Q: What is the target, and where does the binder sit?

A: It is large ribosomal subunit protein bL9c from Florideophyceae, a class of red algae, possibly just one domain of it. The site is a patch of strands and neighbouring loops, where hydrophobic side chains lie among lysines and exposed backbone. All structures and outcomes here are computed predictions, with no laboratory measurement behind them.

Q: These are the starting sequences.

Target: MKNKITVILKKNLANLGSIGTVVKVSSGYAFNYLIPRDFAQLATQGSLKHHKMFLDMKQQKLDEIQDKLQASAQKFNKISKISVKKKVGNNNQIFGSVNDKEIISKLFSITGEKLEKKNIYLPNIKALGIYNLNIIFTSDIQVSMKLQILPFFA

Binder, a 70-residue minibinder: GEEFKKFVKRALRLFKNGDLKEALKMIEKEFERLEGEDDYYDEEFYILLALYAAVKKRIKEEEEKKKKKK

In silico complex, binder last:
Amino acid sequence: MKNKITVILKKNLANLGSIGTVVKVSSGYAFNYLIPRDFAQLATQGSLKHHKMFLDMKQQKLDEIQDKLQASAQKFNKISKISVKKKVGNNNQIFGSVNDKEIISKLFSITGEKLEKKNIYLPNIKALGIYNLNIIFTSDIQVSMKLQILPFFA
Amino acid sequence: GEEFKKFVKRALRLFKNGDLKEALKMIEKEFERLEGEDDYYDEEFYILLALYAAVKKRIKEEEEKKKKKK
């Protein structure tokens, strides 16, 4: 009958799991290999309680980040549309391209929130029209609004 | 809407009469109205785009005709 003991991993170990995982292993493996090499620590009542506290703190930090992103996203949900003016050639074709920096600047003036380029998803815009602007904070937190491309009158 | 229909009727009359610069001014003013409007129909915006393209095309064609006569 093999003796199994519980250890908390201190390193990512391909056969056992990621750092912080609680696993059961043979006592020989733990005491002769994992623990001496600082790859794991013995799971005592104290170390398991400390590990639980660490996981709870990490989860709390993730929840705080999510709440801040949700609050930021709410400022954009009130915007139904924005407009950008571009020089126009033949058949309503625009000169140049729609710049992410333009969009970020307009949204900052409305919301007070400065977005990064990685948050903004624009289609390839070559003409006057109505397009969808998507702002993605996380896979779960997204905002959409209309983007009107209007002619610039010189 | 009813106001947009009146706008289109007036713009087409100017276009048919050859008052192209006045038609263009009306269309440009309508684009500025739409920039400030939260509620509008996408269909009206695309009608406005079609009018704008048509008026600009005809202005360009008439300017090219005047150049060739000189």

How do they meet?

A: The binder presents helix 2, helix 3 and the loop between them. Each round mutates the incumbent, the best design so far, and is compared with it.

Q: What comes of E35->L in helix 2 with A53->E in helix 3?

A: The design ranks far lower, and the complex cannot be modelled with confidence. The binder's E35 normally forms a salt bridge with target K85, which leucine cannot do, while A53 only grazes target N91 and N92. Either mutation could be responsible.

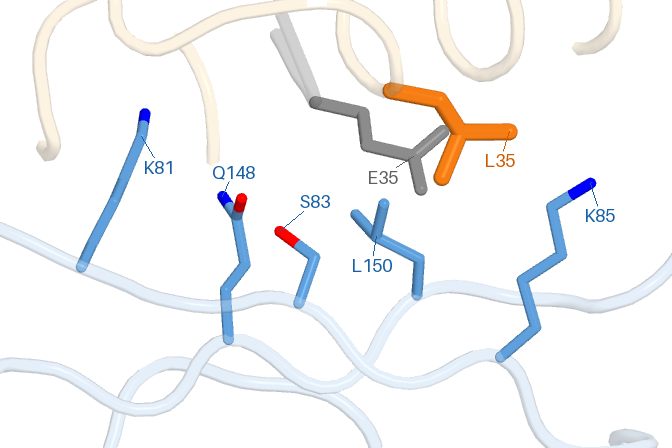
E35->L near target K81, K85 and L150, with the old side chain gray, the new one orange and target residues blue. Dashes in these pictures mark polar contacts in a single prediction; the discussion ignores those that don't recur across predictions.

Q: And E28->A with E35->R, both in helix 2?

A: This pair ranks lower. Alanine still touches target F153, as the glutamate does. Arginine lies against target S83 and L150 but brings a positive charge close to target K85. Repulsion is a plausible cause, even though binder E32 picks up the salt bridge.

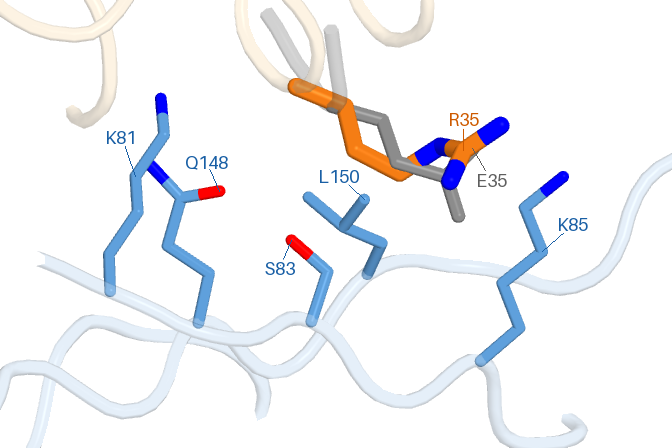
E35->R beside target S83, K85 and L150.

Q: What about F45->Y and K60->H in helix 3?

A: Together they rank far lower. The binder's F45 rests on target G129, I130 and L150. Tyrosine keeps these contacts and adds hydrogen bonds to the backbone of target G129 and I149, while histidine loses the lysine's hydrogen bond to target N90. The hydroxyl may fit poorly despite its bonds, but its effect is not isolated.

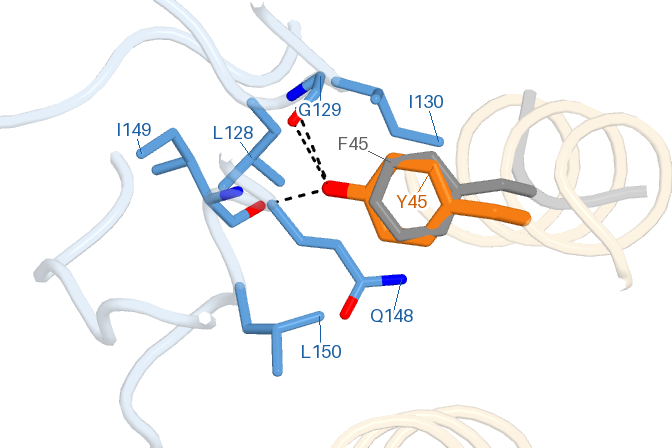
F45->Y among target G129, I130, I149 and L150.

Q: How do F45->I and K56->L, also in helix 3, fare?

A: The ranking holds about level, and the incumbent stays. Isoleucine reaches only target I130, and leucine gives up a hydrogen bond to the backbone of target V88. New contacts may compensate: binder D38 pairs with target K81, and binder Y52 meets V88.

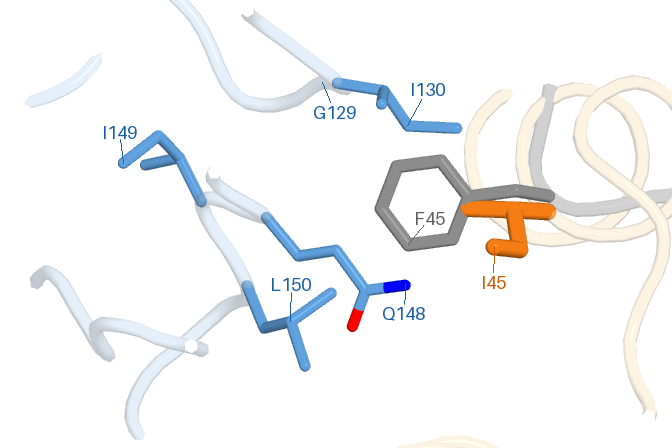
F45->I near target G129, I130 and L150.

Q: Suppose F45->I comes with Y40->W in the loop.

A: That combination ranks lower. The binder's Y40 lies against target K81, I130 and Q148 and hydrogen-bonds to Q148, whereas tryptophan only brushes K81 and Q148. Isoleucine again touches just I130. Since the previous round tolerates it, the bulkier loop residue is the likelier culprit.

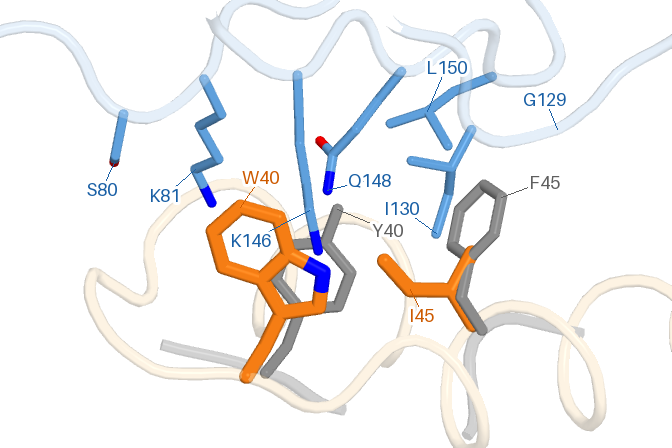
Y40->W and F45->I with target K81, I130 and Q148.

Q: What does L49->Q do alone, in helix 3?

A: It ranks lower. Glutamine keeps the leucine's backbone hydrogen bond to target N92 and its contact with target L128, and adds a bond to the L128 backbone. However, binder D42 loses target I130 and its salt bridge with target K146. A polar group on this hydrophobic spot may unsettle the helix's fit.

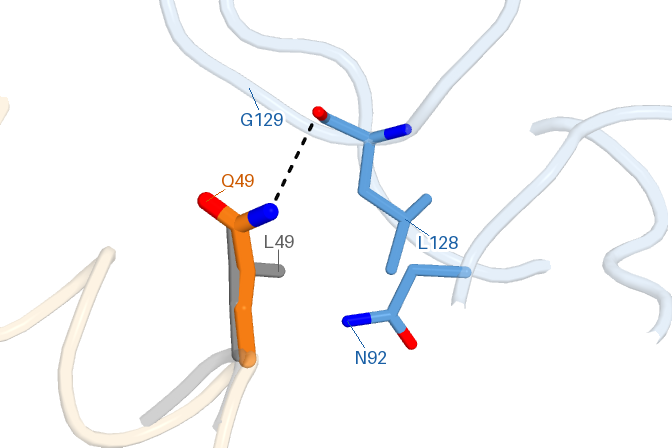
L49->Q beside target N92, L128 and G129.

Q: And the loop mutations E37->Q and D38->E?

A: They leave the ranking essentially unchanged and are not kept. Binder position 37 still bonds to target K81 through the backbone, which needs no particular side chain. Position 38 stays at the fringe of target S80 and K81.

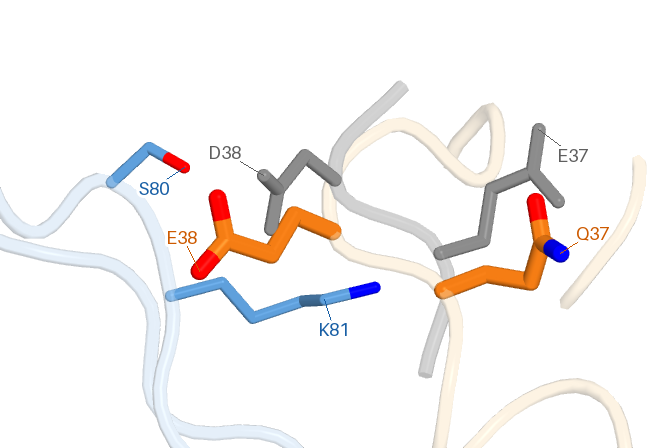
E37->Q and D38->E near target S80 and K81.

Q: What happens with L49->E?

A: The design ranks far lower, with no reliable placement on the target. There are no new contacts to inspect, but burying a charge against target L128 would probably cost more than burying glutamine's neutral amide.

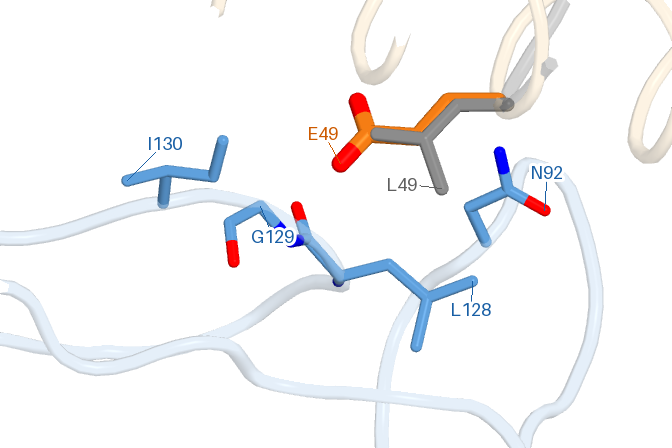
L49->E with target N92, L128 and I130.

Q: How about K60->T alone?

A: It ranks about the same, so the incumbent stands. Threonine loses the hydrogen bond to target N90, suggesting that the lysine contributes little. That also points toward F45->Y as the trouble in the earlier pair, although histidine is never tested alone.

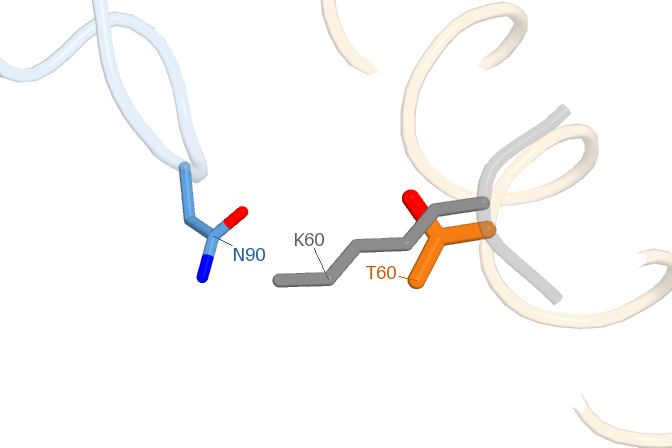
K60->T near target N90.

Q: And E35->W by itself?

A: Tryptophan ranks lower. It spreads over target S83, V84, K85 and L150, but the glutamate's salt bridge with K85 goes, as do the backbone bonds from binder positions 34 and 35 to target K81. Binder E32 again pairs with K85. Broader contact apparently cannot replace well-placed polar bonds.

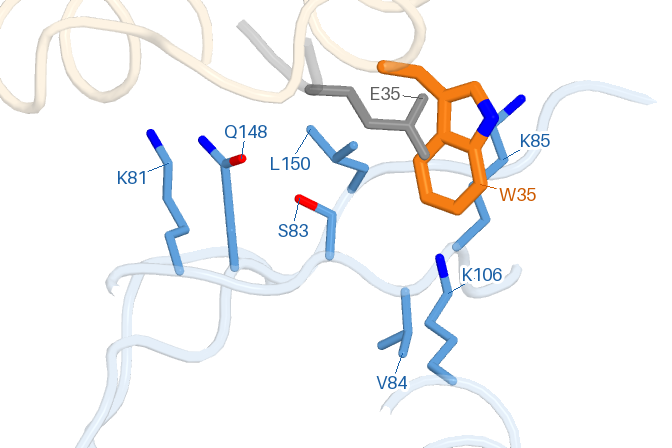
E35->W against target S83, V84, K85 and L150.

Q: What follows from E35->I with F45->L?

A: The result ranks far lower. Isoleucine retains only target L150, and binder positions 34, 35 and 37 all lose their backbone bonds to target K81. Leucine touches target I130, Q148 and L150 but leaves G129. The mutations are not separated, though every design lacking binder E35 has ranked lower.

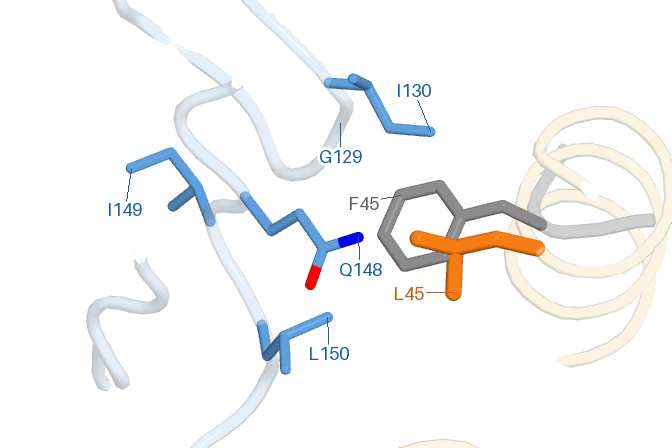
F45->L among target G129, I130, Q148 and L150.

Q: What about E28->R?

A: It ranks higher and becomes the incumbent. Arginine lies against target F153, just as glutamate does, so the contacts do not explain the gain. A cation against an aromatic ring is one possibility. Binder Y40 meanwhile lets go of target Q148, which suggests that contact is dispensable.

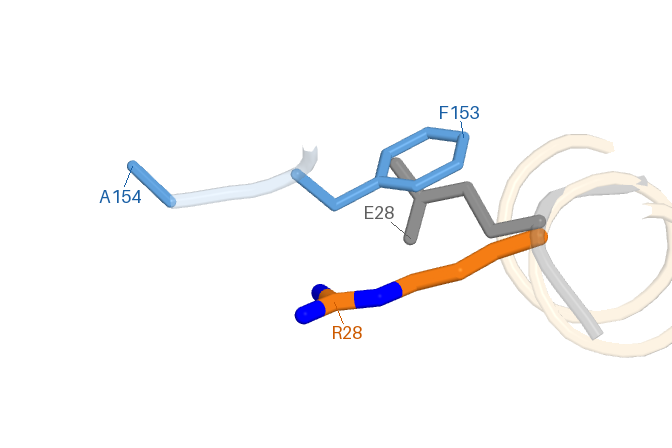
E28->R beside target F153 and A154.

Q: How do Y46->M and L49->I in helix 3 compare with that?

A: They rank lower. The binder's Y46 covers target G129 and I130 and hydrogen-bonds to the I130 backbone, while methionine makes no lasting contact. Isoleucine preserves the contacts with target N92 and L128. Losing the tyrosine is therefore the more visible explanation.

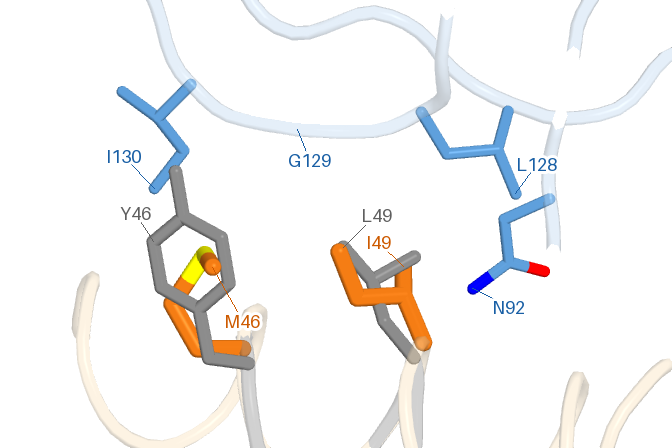
Y46->M and L49->I near target N92, L128, G129 and I130.

Q: And K56->R with K60->R?

A: The two arginines rank higher, and both are carried forward. In the outgoing incumbent, binder K56 only skims target V88 and G89. R56 hydrogen-bonds to both backbones and leans on V88. Binder R60 keeps the bond to target N90 and also rests against it. Arginine's broad tip, with several hydrogen-bond donors, probably suits this exposed loop, but the credit belongs to the pair.

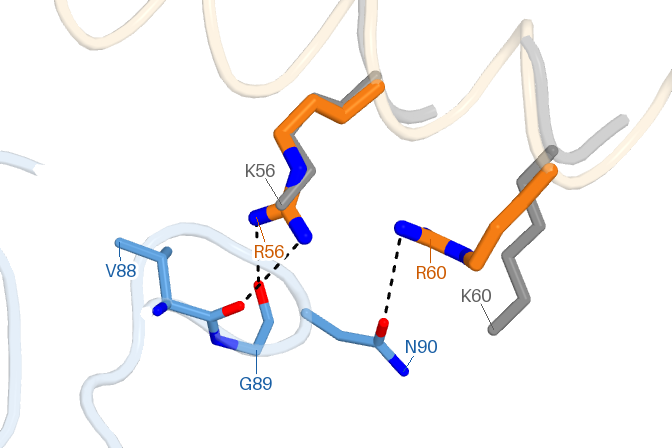
K56->R and K60->R along target V88, G89 and N90.

Q: What do Y52->P and R60->K do to helix 3?

A: This version ranks far lower. The binder's Y52 spans target V88, L128, P151 and F153, and proline holds none of them. The restored lysine misses target N90, and binder D42 loses its salt bridge. Proline is the likelier cause, since it both removes the aromatic ring and tends to break helices.

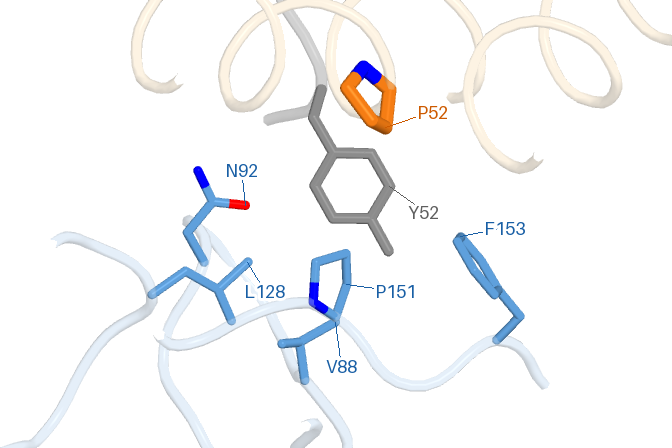
Y52->P near target V88, L128, P151 and F153.

Q: How about L34->F in helix 2 with A53->Y?

A: The ranking hardly moves, and neither is kept. Phenylalanine retains the leucine's contacts with target K81 and L150 and adds Q148. Tyrosine reaches target N92 and L128, where alanine only grazes N92. These gains may be offset, because binder D42 loses its salt bridge and binder L49 its bond to N92.

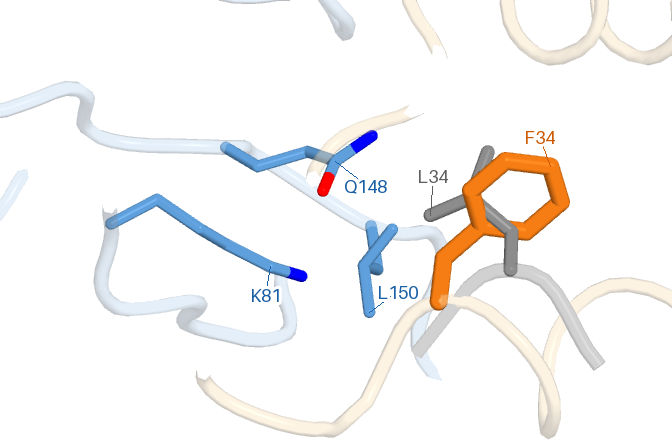
L34->F beside target K81, Q148 and L150.

Q: And D39->E with Y40->A in the loop?

A: The design ranks higher and takes over as incumbent. Neither old residue holds the target consistently by this stage. Binder E39 now hydrogen-bonds to target S80, while binder A40 tucks against target K81 and K146 and makes a backbone bond to Q148. A small side chain may let the loop settle closer, consistent with tryptophan's poorer showing, though glutamate's reach could matter too.

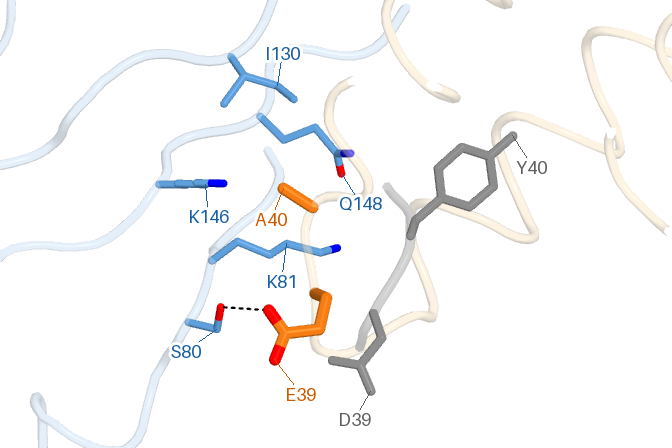
D39->E and Y40->A near target S80, K81, K146 and Q148, with the old binder laid onto the new pose.

Q: What about L24->R in helix 2 with A53->Y?

A: It ranks about level, so the incumbent remains. Arginine reaches target F153, which the leucine does not, and tyrosine again meets target N92 and L128. Binder R56 gains a bond to N92, but binder L49 loses its own, and binder R60 loses its bond to target N90. The trade seems to cancel out.

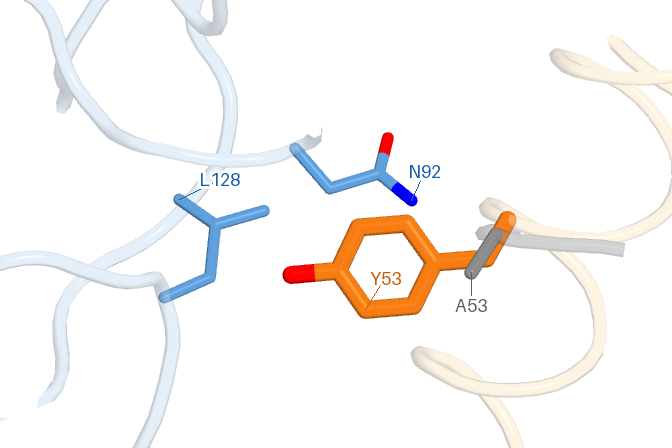
A53->Y beside target N92 and L128.

Q: Which design is best overall?

A: The one carrying E28->R, D39->E, Y40->A, K56->R and K60->R. It ranks far higher than the start, and its interface is predicted with confidence.

Final binder: GEEFKKFVKRALRLFKNGDLKEALKMIRKEFERLEGEDEAYDEEFYILLALYAAVRKRIREEEEKKKKKK

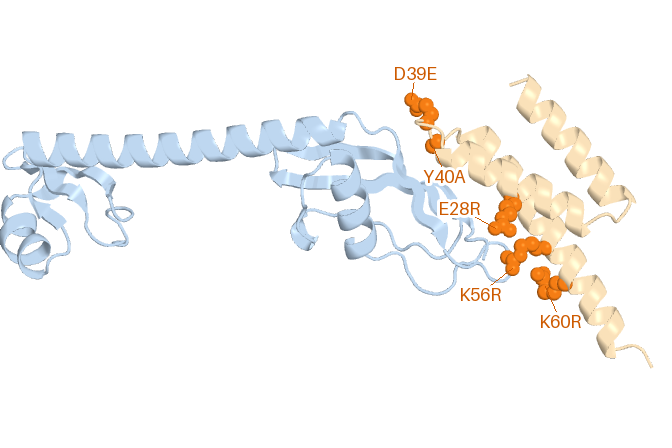
The whole final complex, with the target pale blue, the binder pale orange and the side chains that differ from the start as orange spheres.

Q: So what does this target want from a binder?

A: The predictions favor a hydrophobic centre with well-placed polar groups around it. Binder F31, F45, Y46, L49 and Y52 cover target L128, G129, I130, L150, P151 and F153. Leucine suits position 49, and tyrosine appears useful at 46 and 52. Isoleucine at 45 is tolerated in one pairing, and F31 is untested.

Around that centre, they favor acidic binder residues E35 and D42 facing target K85 and K146, although D42 is never mutated. The binder's loop does best with glutamate at 39 and alanine at 40 together, its backbone bonding to target K81 and Q148. Arginine is favored at binder position 28, beside target F153, and jointly at 56 and 60, along the target loop from V88 to N90.

The predictions argue against replacing binder E35 or putting a polar or acidic side chain at 49. Less certainly, they disfavor tryptophan at 40, tyrosine at 45 and proline at 52. Extra contacts alone are a poor guide to predicted binding, especially when they displace existing bonds.